# A minibinder against LAMTOR5, side chain by side chain

The target is late endosomal/lysosomal adaptor and MAPK and MTOR activator 5 (LAMTOR5) from Apocrita, a subunit of the Ragulator complex. The site spans a largely hydrophobic β-sheet and its flanking helices.

Target sequence: MEQSCEKRMEDVNNSEGVVGCILTDKSGLCLGVKGNASSDSAGVIAAMAELVTKIEPGSKAPIISLQSETRQCLIHEQGPVIGAIFKDTTA

Starting binder, 84 residues: QRRIPTDAKSPADAARKVHELARAIRHPSRGLELLAPFPGAPELPTVRSRATRLPDGTWRYDPIRREPDGEERSAAPLLARLLR

This is the structural model for those sequences.
């Protein structure tokens, strides 16, 4: 894990409402994790990002939003990397 | 090491598989929402798939169009920072 990647993840994890984040590659290899997130999720996140391109083919990679009453997970693929942010959404 | 299969027969099949996988990350989800990609396009509508559990235990997925809300918009710069 590179130092600049570590700093970016720490900065994002310290942002308001963010409780965790994870970076992975397309094969599901965890490149880093911060906060309330698990490296065990890297494979699932990568698979969701790949499958989502098949829901709306031929378009730009969308942001995947998973919502519950108290939590939100936002996933986005850019180039060879997939990122996920976990947010606490309790008002 | 362990690779999760990502083949799908149709867009609906892909959406079903995404919803099933979302449960594995310990994130209770009542729906799947796809936001417009950034940067430079915050006005693009998100494409959403609403998942409805049918009485037979299967899922129906219906596309939903809406504008991103404030929480989704506030997340876009964070994702850009993370992925830079």

The binder's first helix lies against target Val44, Met48 and Leu51, its first strand pairs with target Ile63 and Ser65, and its second helix covers target Leu74, His76 and Ile85. All structures and changes in binding here are computed, not measured.

## The end of the first helix

The first variant carries R26L, replacing an arginine with no stable hold on the target. It seems, in the prediction, to bind more strongly than the starting design, and becomes the current lead. Leu26 nestles against target Leu66, Arg71, Cys73 and Phe86, while binder His27 gives up some packing. Leucine probably suits this mostly nonpolar patch better than a positive charge near target Arg71.

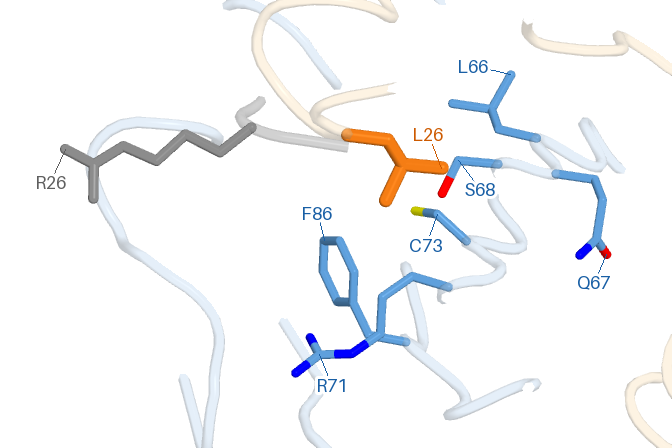
R26L beside target Leu66, Arg71, Cys73 and Phe86, with the old side chain gray, the new one orange and target residues blue. The close-ups each come from a single predicted structure, whose polar contacts are dashed; the text counts only contacts that most of the models share.

## The second helix and the terminal loops

In E72L+R84Q, the outgoing Glu72 hydrogen-bonds to target Ser65 and leans on Leu74, while the Arg84 backbone bonds to target Arg8. The computed verdict is beneficial, and both replacements are kept. Leu72 finds no steady partner in this pose and Gln84 only grazes Arg8, but binder Arg30 gains a backbone hydrogen bond to target Gln67. Neither replacement can be credited separately.

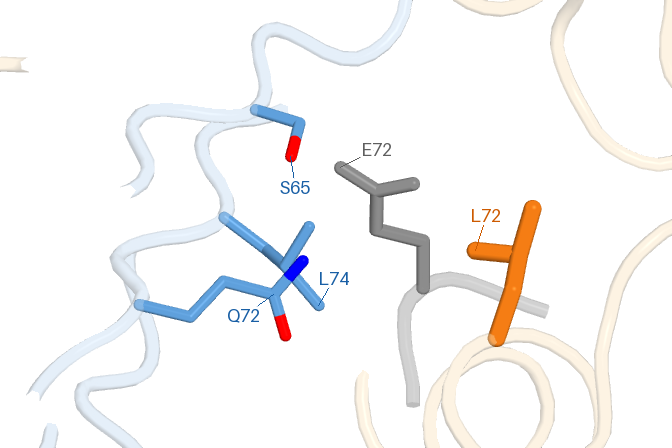
E72L with target Ser65, Gln72 and Leu74.

I4F replaces a loop isoleucine resting on target Gly43, Val44 and Ala47. Predicted affinity turns out lower than the current lead's. Phe4 keeps Gly43 and Val44 but loses Ala47, so the ring may fit this shallow helical surface less well in this pose.

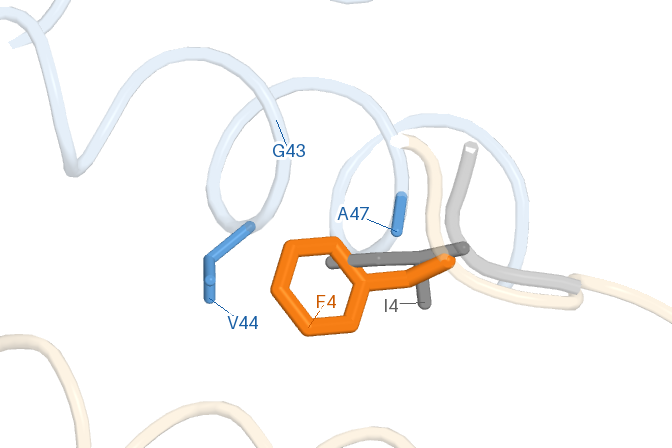
I4F with target Gly43, Val44 and Ala47.

D7E lengthens an aspartate that only brushes target Leu51 and Lys54. Against the current lead, its modelled binding is judged worse. Glu7 is just as peripheral, and the contacts offer no explanation.

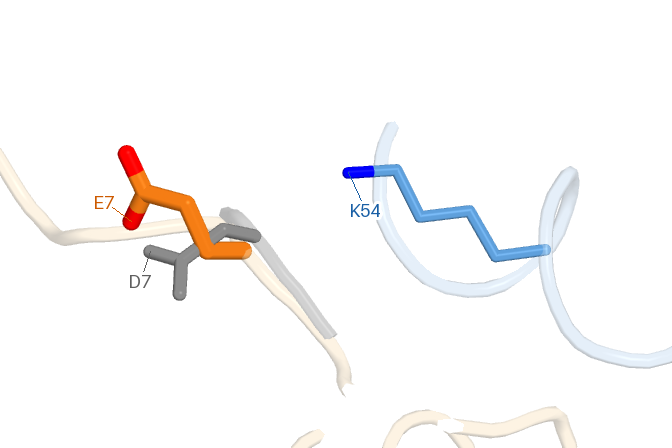
D7E beside target Lys54.

L79D replaces a second-helix leucine seated among target Ile63, Leu74, His76 and Ile85. If it is introduced, the prediction is severe impairment. The binder can no longer be placed reliably, plausibly because burying a carboxylate here would cost both its hydration and the leucine's packing.

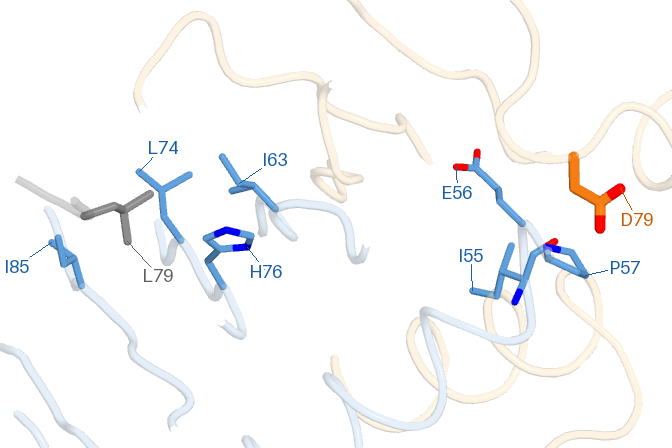
L79D laid onto the earlier design's pose, near target Ile63, Leu74, His76 and Ile85.

## The strands and the rim of the site

S49Y+S74D changes two serines: Ser49, on the second strand, hydrogen-bonds to target Glu56, and Ser74, on the second helix, hardly reaches target Lys87. In the model, this variant seems to bind less strongly than the current lead. Tyr49 trades the hydrogen bond for packing on target Ile55, and Asp74 forms no salt bridge with Lys87. The lost bond may matter, though either replacement could be responsible.

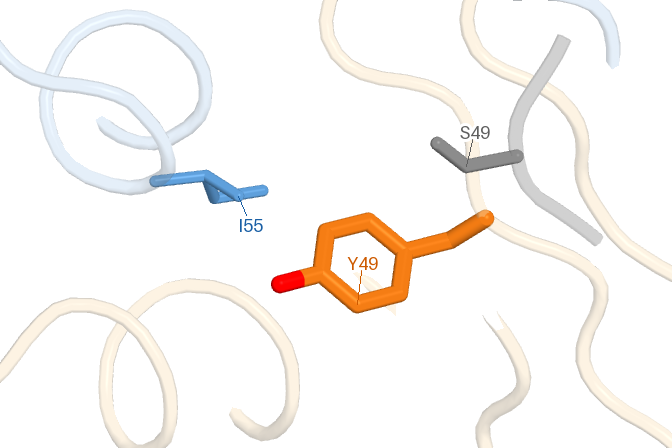
S49Y near target Ile55, with the old binder laid onto the new pose.

L34F enlarges a first-strand leucine tucked against target Val52, Glu56, Pro62 and Ile64. The predicted effect is detrimental. Phe34 occupies much the same place, exchanging Glu56 for Ile55, while binder Val18 loses its own contact with target Ile55. The ring perhaps crowds the neighboring helix.

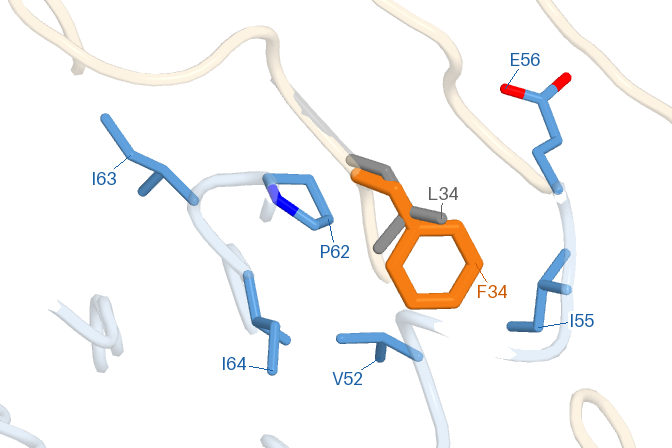
L34F among target Val52, Ile55, Glu56, Pro62 and Ile64.

S49T adds a methyl group to the serine bonded to target Glu56. Computed affinity comes out lower. Thr49 retains a hydroxyl yet scarcely meets Glu56, suggesting that the branched side chain cannot aim it as serine does.

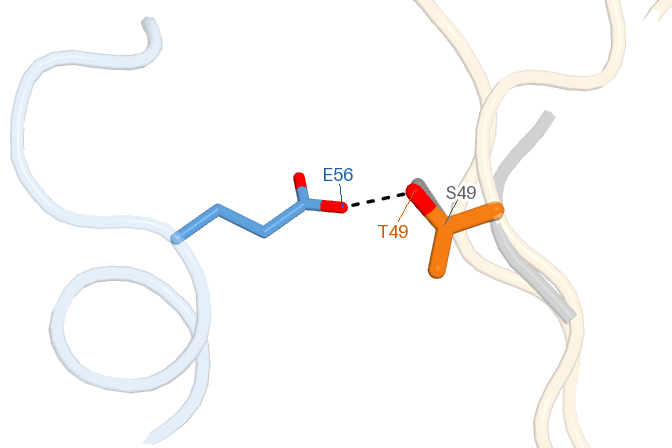
S49T beside target Glu56.

L78Y replaces a second-helix leucine lying against target Ser15. Compared with the current lead, its predicted binding is worse. Tyr78 reaches target Val18 as well, but the binder's first helix loses contacts with target Met48 and Ile55. Extra bulk here may unsettle packing elsewhere.

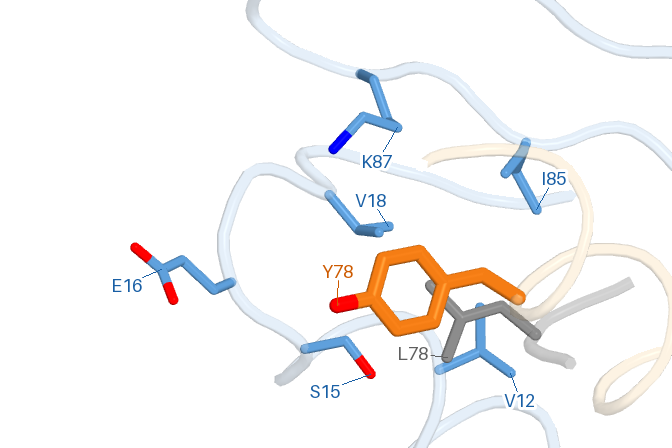
L78Y with target Val12, Ser15, Val18 and Ile85.

L35M+S49I+E71Y alters Leu35, which packs and pairs its backbone with target Ile63; Ser49, the partner of target Glu56; and Glu71, which skims target Lys87 from the second helix. With all three introduced, the expected result is a large impairment. Tyr71 gains packing on target Gln72 and Thr89, but Met35 loses the strand pairing and Ile49 has no lasting contact. Those losses probably outweigh the gain, though the blame cannot be divided.

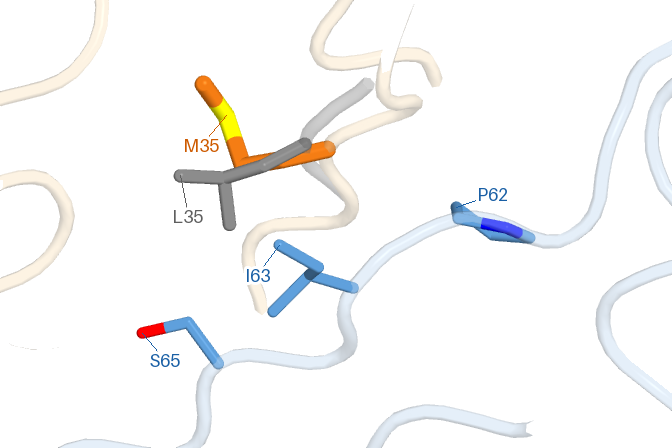
L35M with target Pro62, Ile63 and Ser65.

## The N-terminal loop and the sheet edge

I4F+D7E+P37Y revisits Ile4, on target Gly43, Val44 and Ala47, and the peripheral Asp7, and also replaces a first-strand proline touching target Lys60. This variant seems to bind more strongly in the prediction, and all three replacements enter the current lead.

Phe4 and Glu7 make the same contacts as when tried singly, but the pose shifts. Tyr37 now packs and pairs its backbone with target Ile63, and binder Leu35 pairs with target Ser65, a slide of two residues in register. Proline lacks a backbone NH, so replacing it could permit the new pairing. P37Y is never tested alone, however, and the other two, each unfavorable before, may behave differently in this pose.

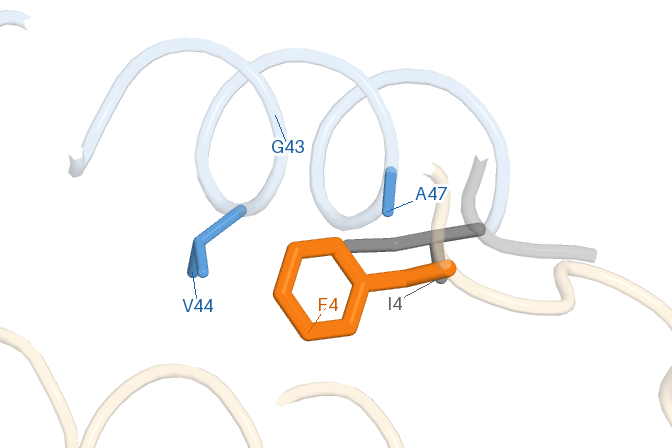
I4F in the combined variant, with target Gly43, Val44 and Ala47.

L35T replaces the leucine now paired with target Ser65. The computed verdict is inconsequential, and Leu35 stays. Thr35 makes the same hydrogen bond, as one might expect where the backbone does the work.

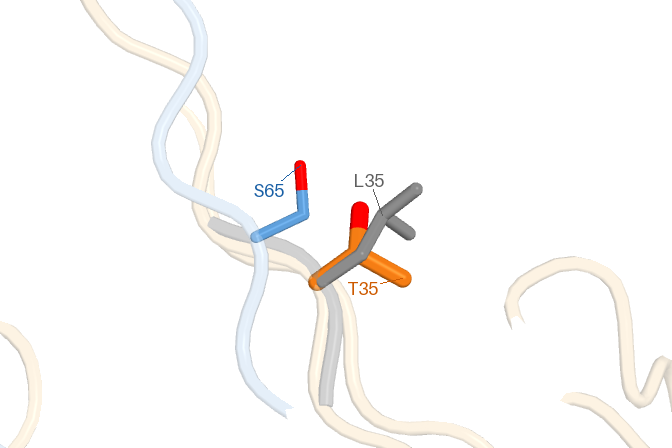
L35T beside target Ser65.

## The helices and the strand between them

R81Y replaces a second-helix arginine that hydrogen-bonds to target Ser15 and the backbone of Asp11. Predicted affinity is essentially unchanged, so Arg81 remains. Tyr81 lies along target Arg8, Asp11 and Val12, with hydrogen bonds to the first two, while binder Leu79 and Leu82 lose some packing. Gains and losses appear to cancel.

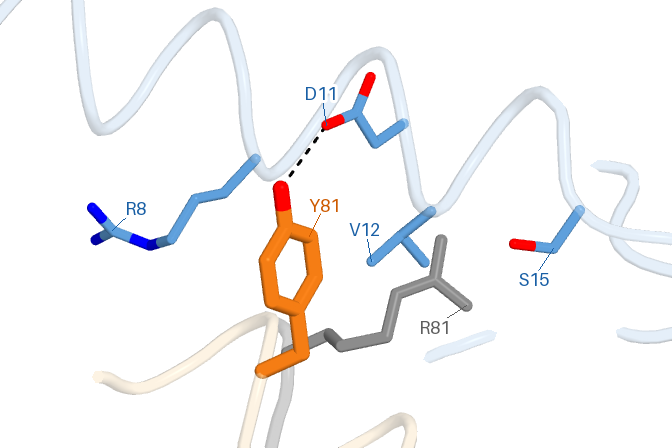
R81Y with target Arg8, Asp11, Val12 and Ser15.

A8T+L34K+L35G changes a loop alanine at the fringe of target Leu51 and Lys54, along with Leu34, now against target Leu66, and Leu35, paired with target Ser65. Its modelled binding is judged far worse than the current lead's. The pose moves, Thr8 stays marginal, and both strand residues let go of the target. A charge facing a nonpolar patch, next to a flexible glycine, could well undo the strand, though neither is isolated here.

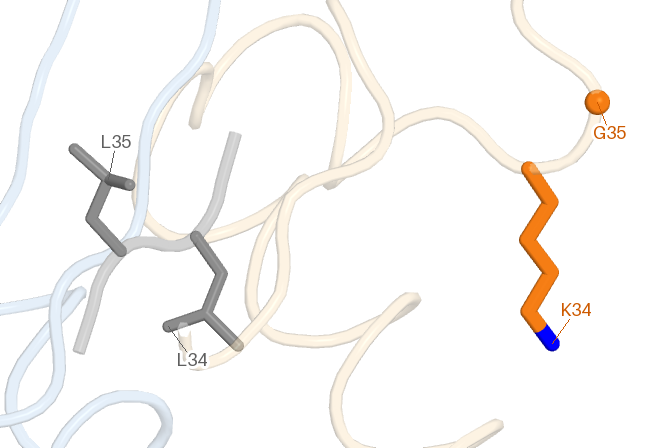
L34K and L35G, with the old binder laid onto the new pose and no target residue near enough to draw.

A24R replaces a first-helix alanine that has no consistent target contact. If it is introduced, the prediction is improvement, and Arg24 joins the current lead. The arginine merely brushes target Val44, while its helix repacks: binder Ala14, Val18 and Ile25 pick up target Leu51, Leu66 and Ser41 respectively, as other contacts lapse. The benefit may be indirect; the arginine's own contacts do not explain it.

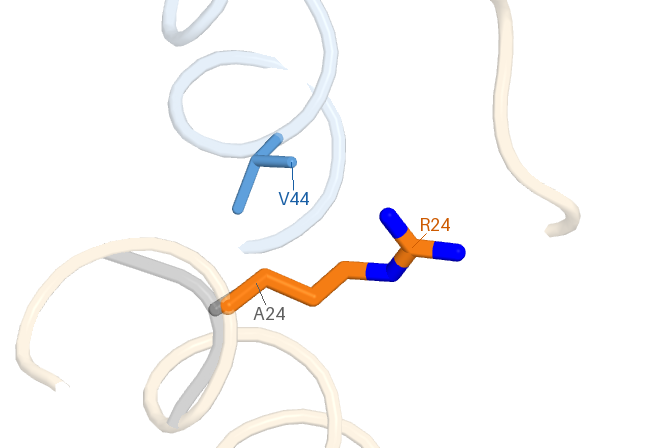
A24R beside target Val44.

F4I+E33T+L78D changes Phe4, on target Gly43 and Val44; Glu33, paired by its backbone with target Gln67; and Leu78, now on target Ile85. The predicted verdict is detrimental. Ile4 regains target Ala47, Thr33 keeps the pairing, and Asp78 forms a hydrogen bond to target Ser15 and a salt bridge with Lys87. These polar contacts may not repay the lost leucine packing, but the other replacements could also contribute.

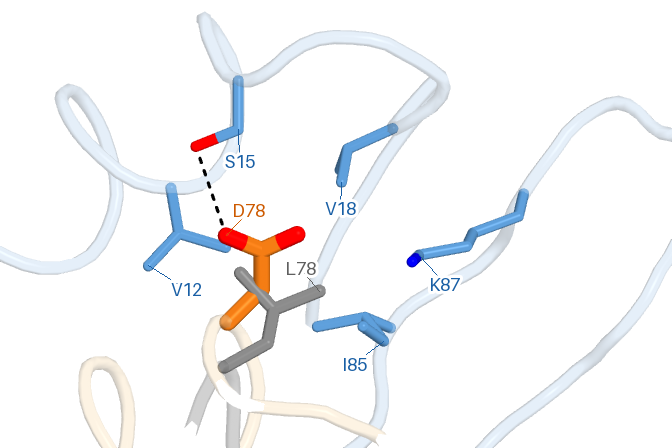
L78D with target Ser15, Ile85 and Lys87.

## The interface as a whole

The best design of the series carries I4F+D7E+A24R+R26L+P37Y+E72L+R84Q and is predicted to bind far better than the start, with a confidently modelled interface.

Final sequence: QRRFPTEAKSPADAARKVHELARRILHPSRGLELLAYFPGAPELPTVRSRATRLPDGTWRYDPIRREPDGELRSAAPLLARLLQ

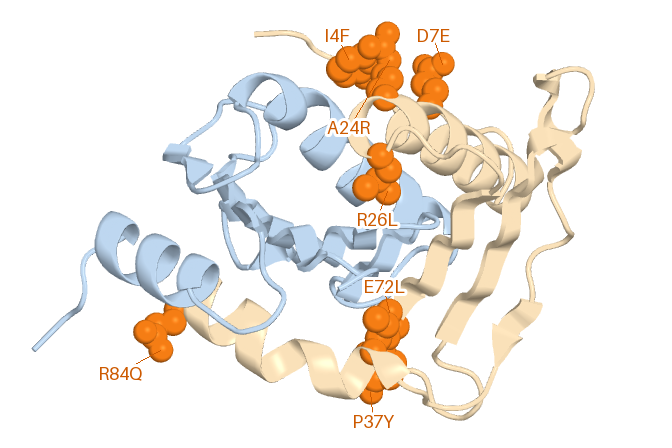
The final complex, with the target pale blue, the binder pale orange and side chains that differ from the start as orange spheres.

The predictions favor nonpolar side chains on both binder helices, with a paired strand between them. On the first helix, Val18, Leu21 and Ile25 surround target Met48, and position 26 prefers leucine to arginine against target Leu66, Cys73 and Phe86. On the second, Leu78, Leu79, Leu82 and Leu83 cover the surface around target His76 and Ile85, and Leu72 ends up against target Ile63, Ile64 and Ser65.

Along the strand, the favored register pairs binder positions 33, 35 and 37 with target Gln67, Ser65 and Ile63. These are backbone bonds, so strand-compatible residues seem to be what counts: leucine or threonine at 35 and, in the best combination, tyrosine instead of proline at 37.

The predictions disfavor aspartate at binder position 79 especially, along with the combination placing lysine and glycine at 34 and 35. In the earlier register they also prefer leucine to the aromatic rings tried at 34 and 78, and serine at 49 for its bond to target Glu56. Such preferences are best read within their pose, since replacements that lower predicted binding alone can still belong to a better combination.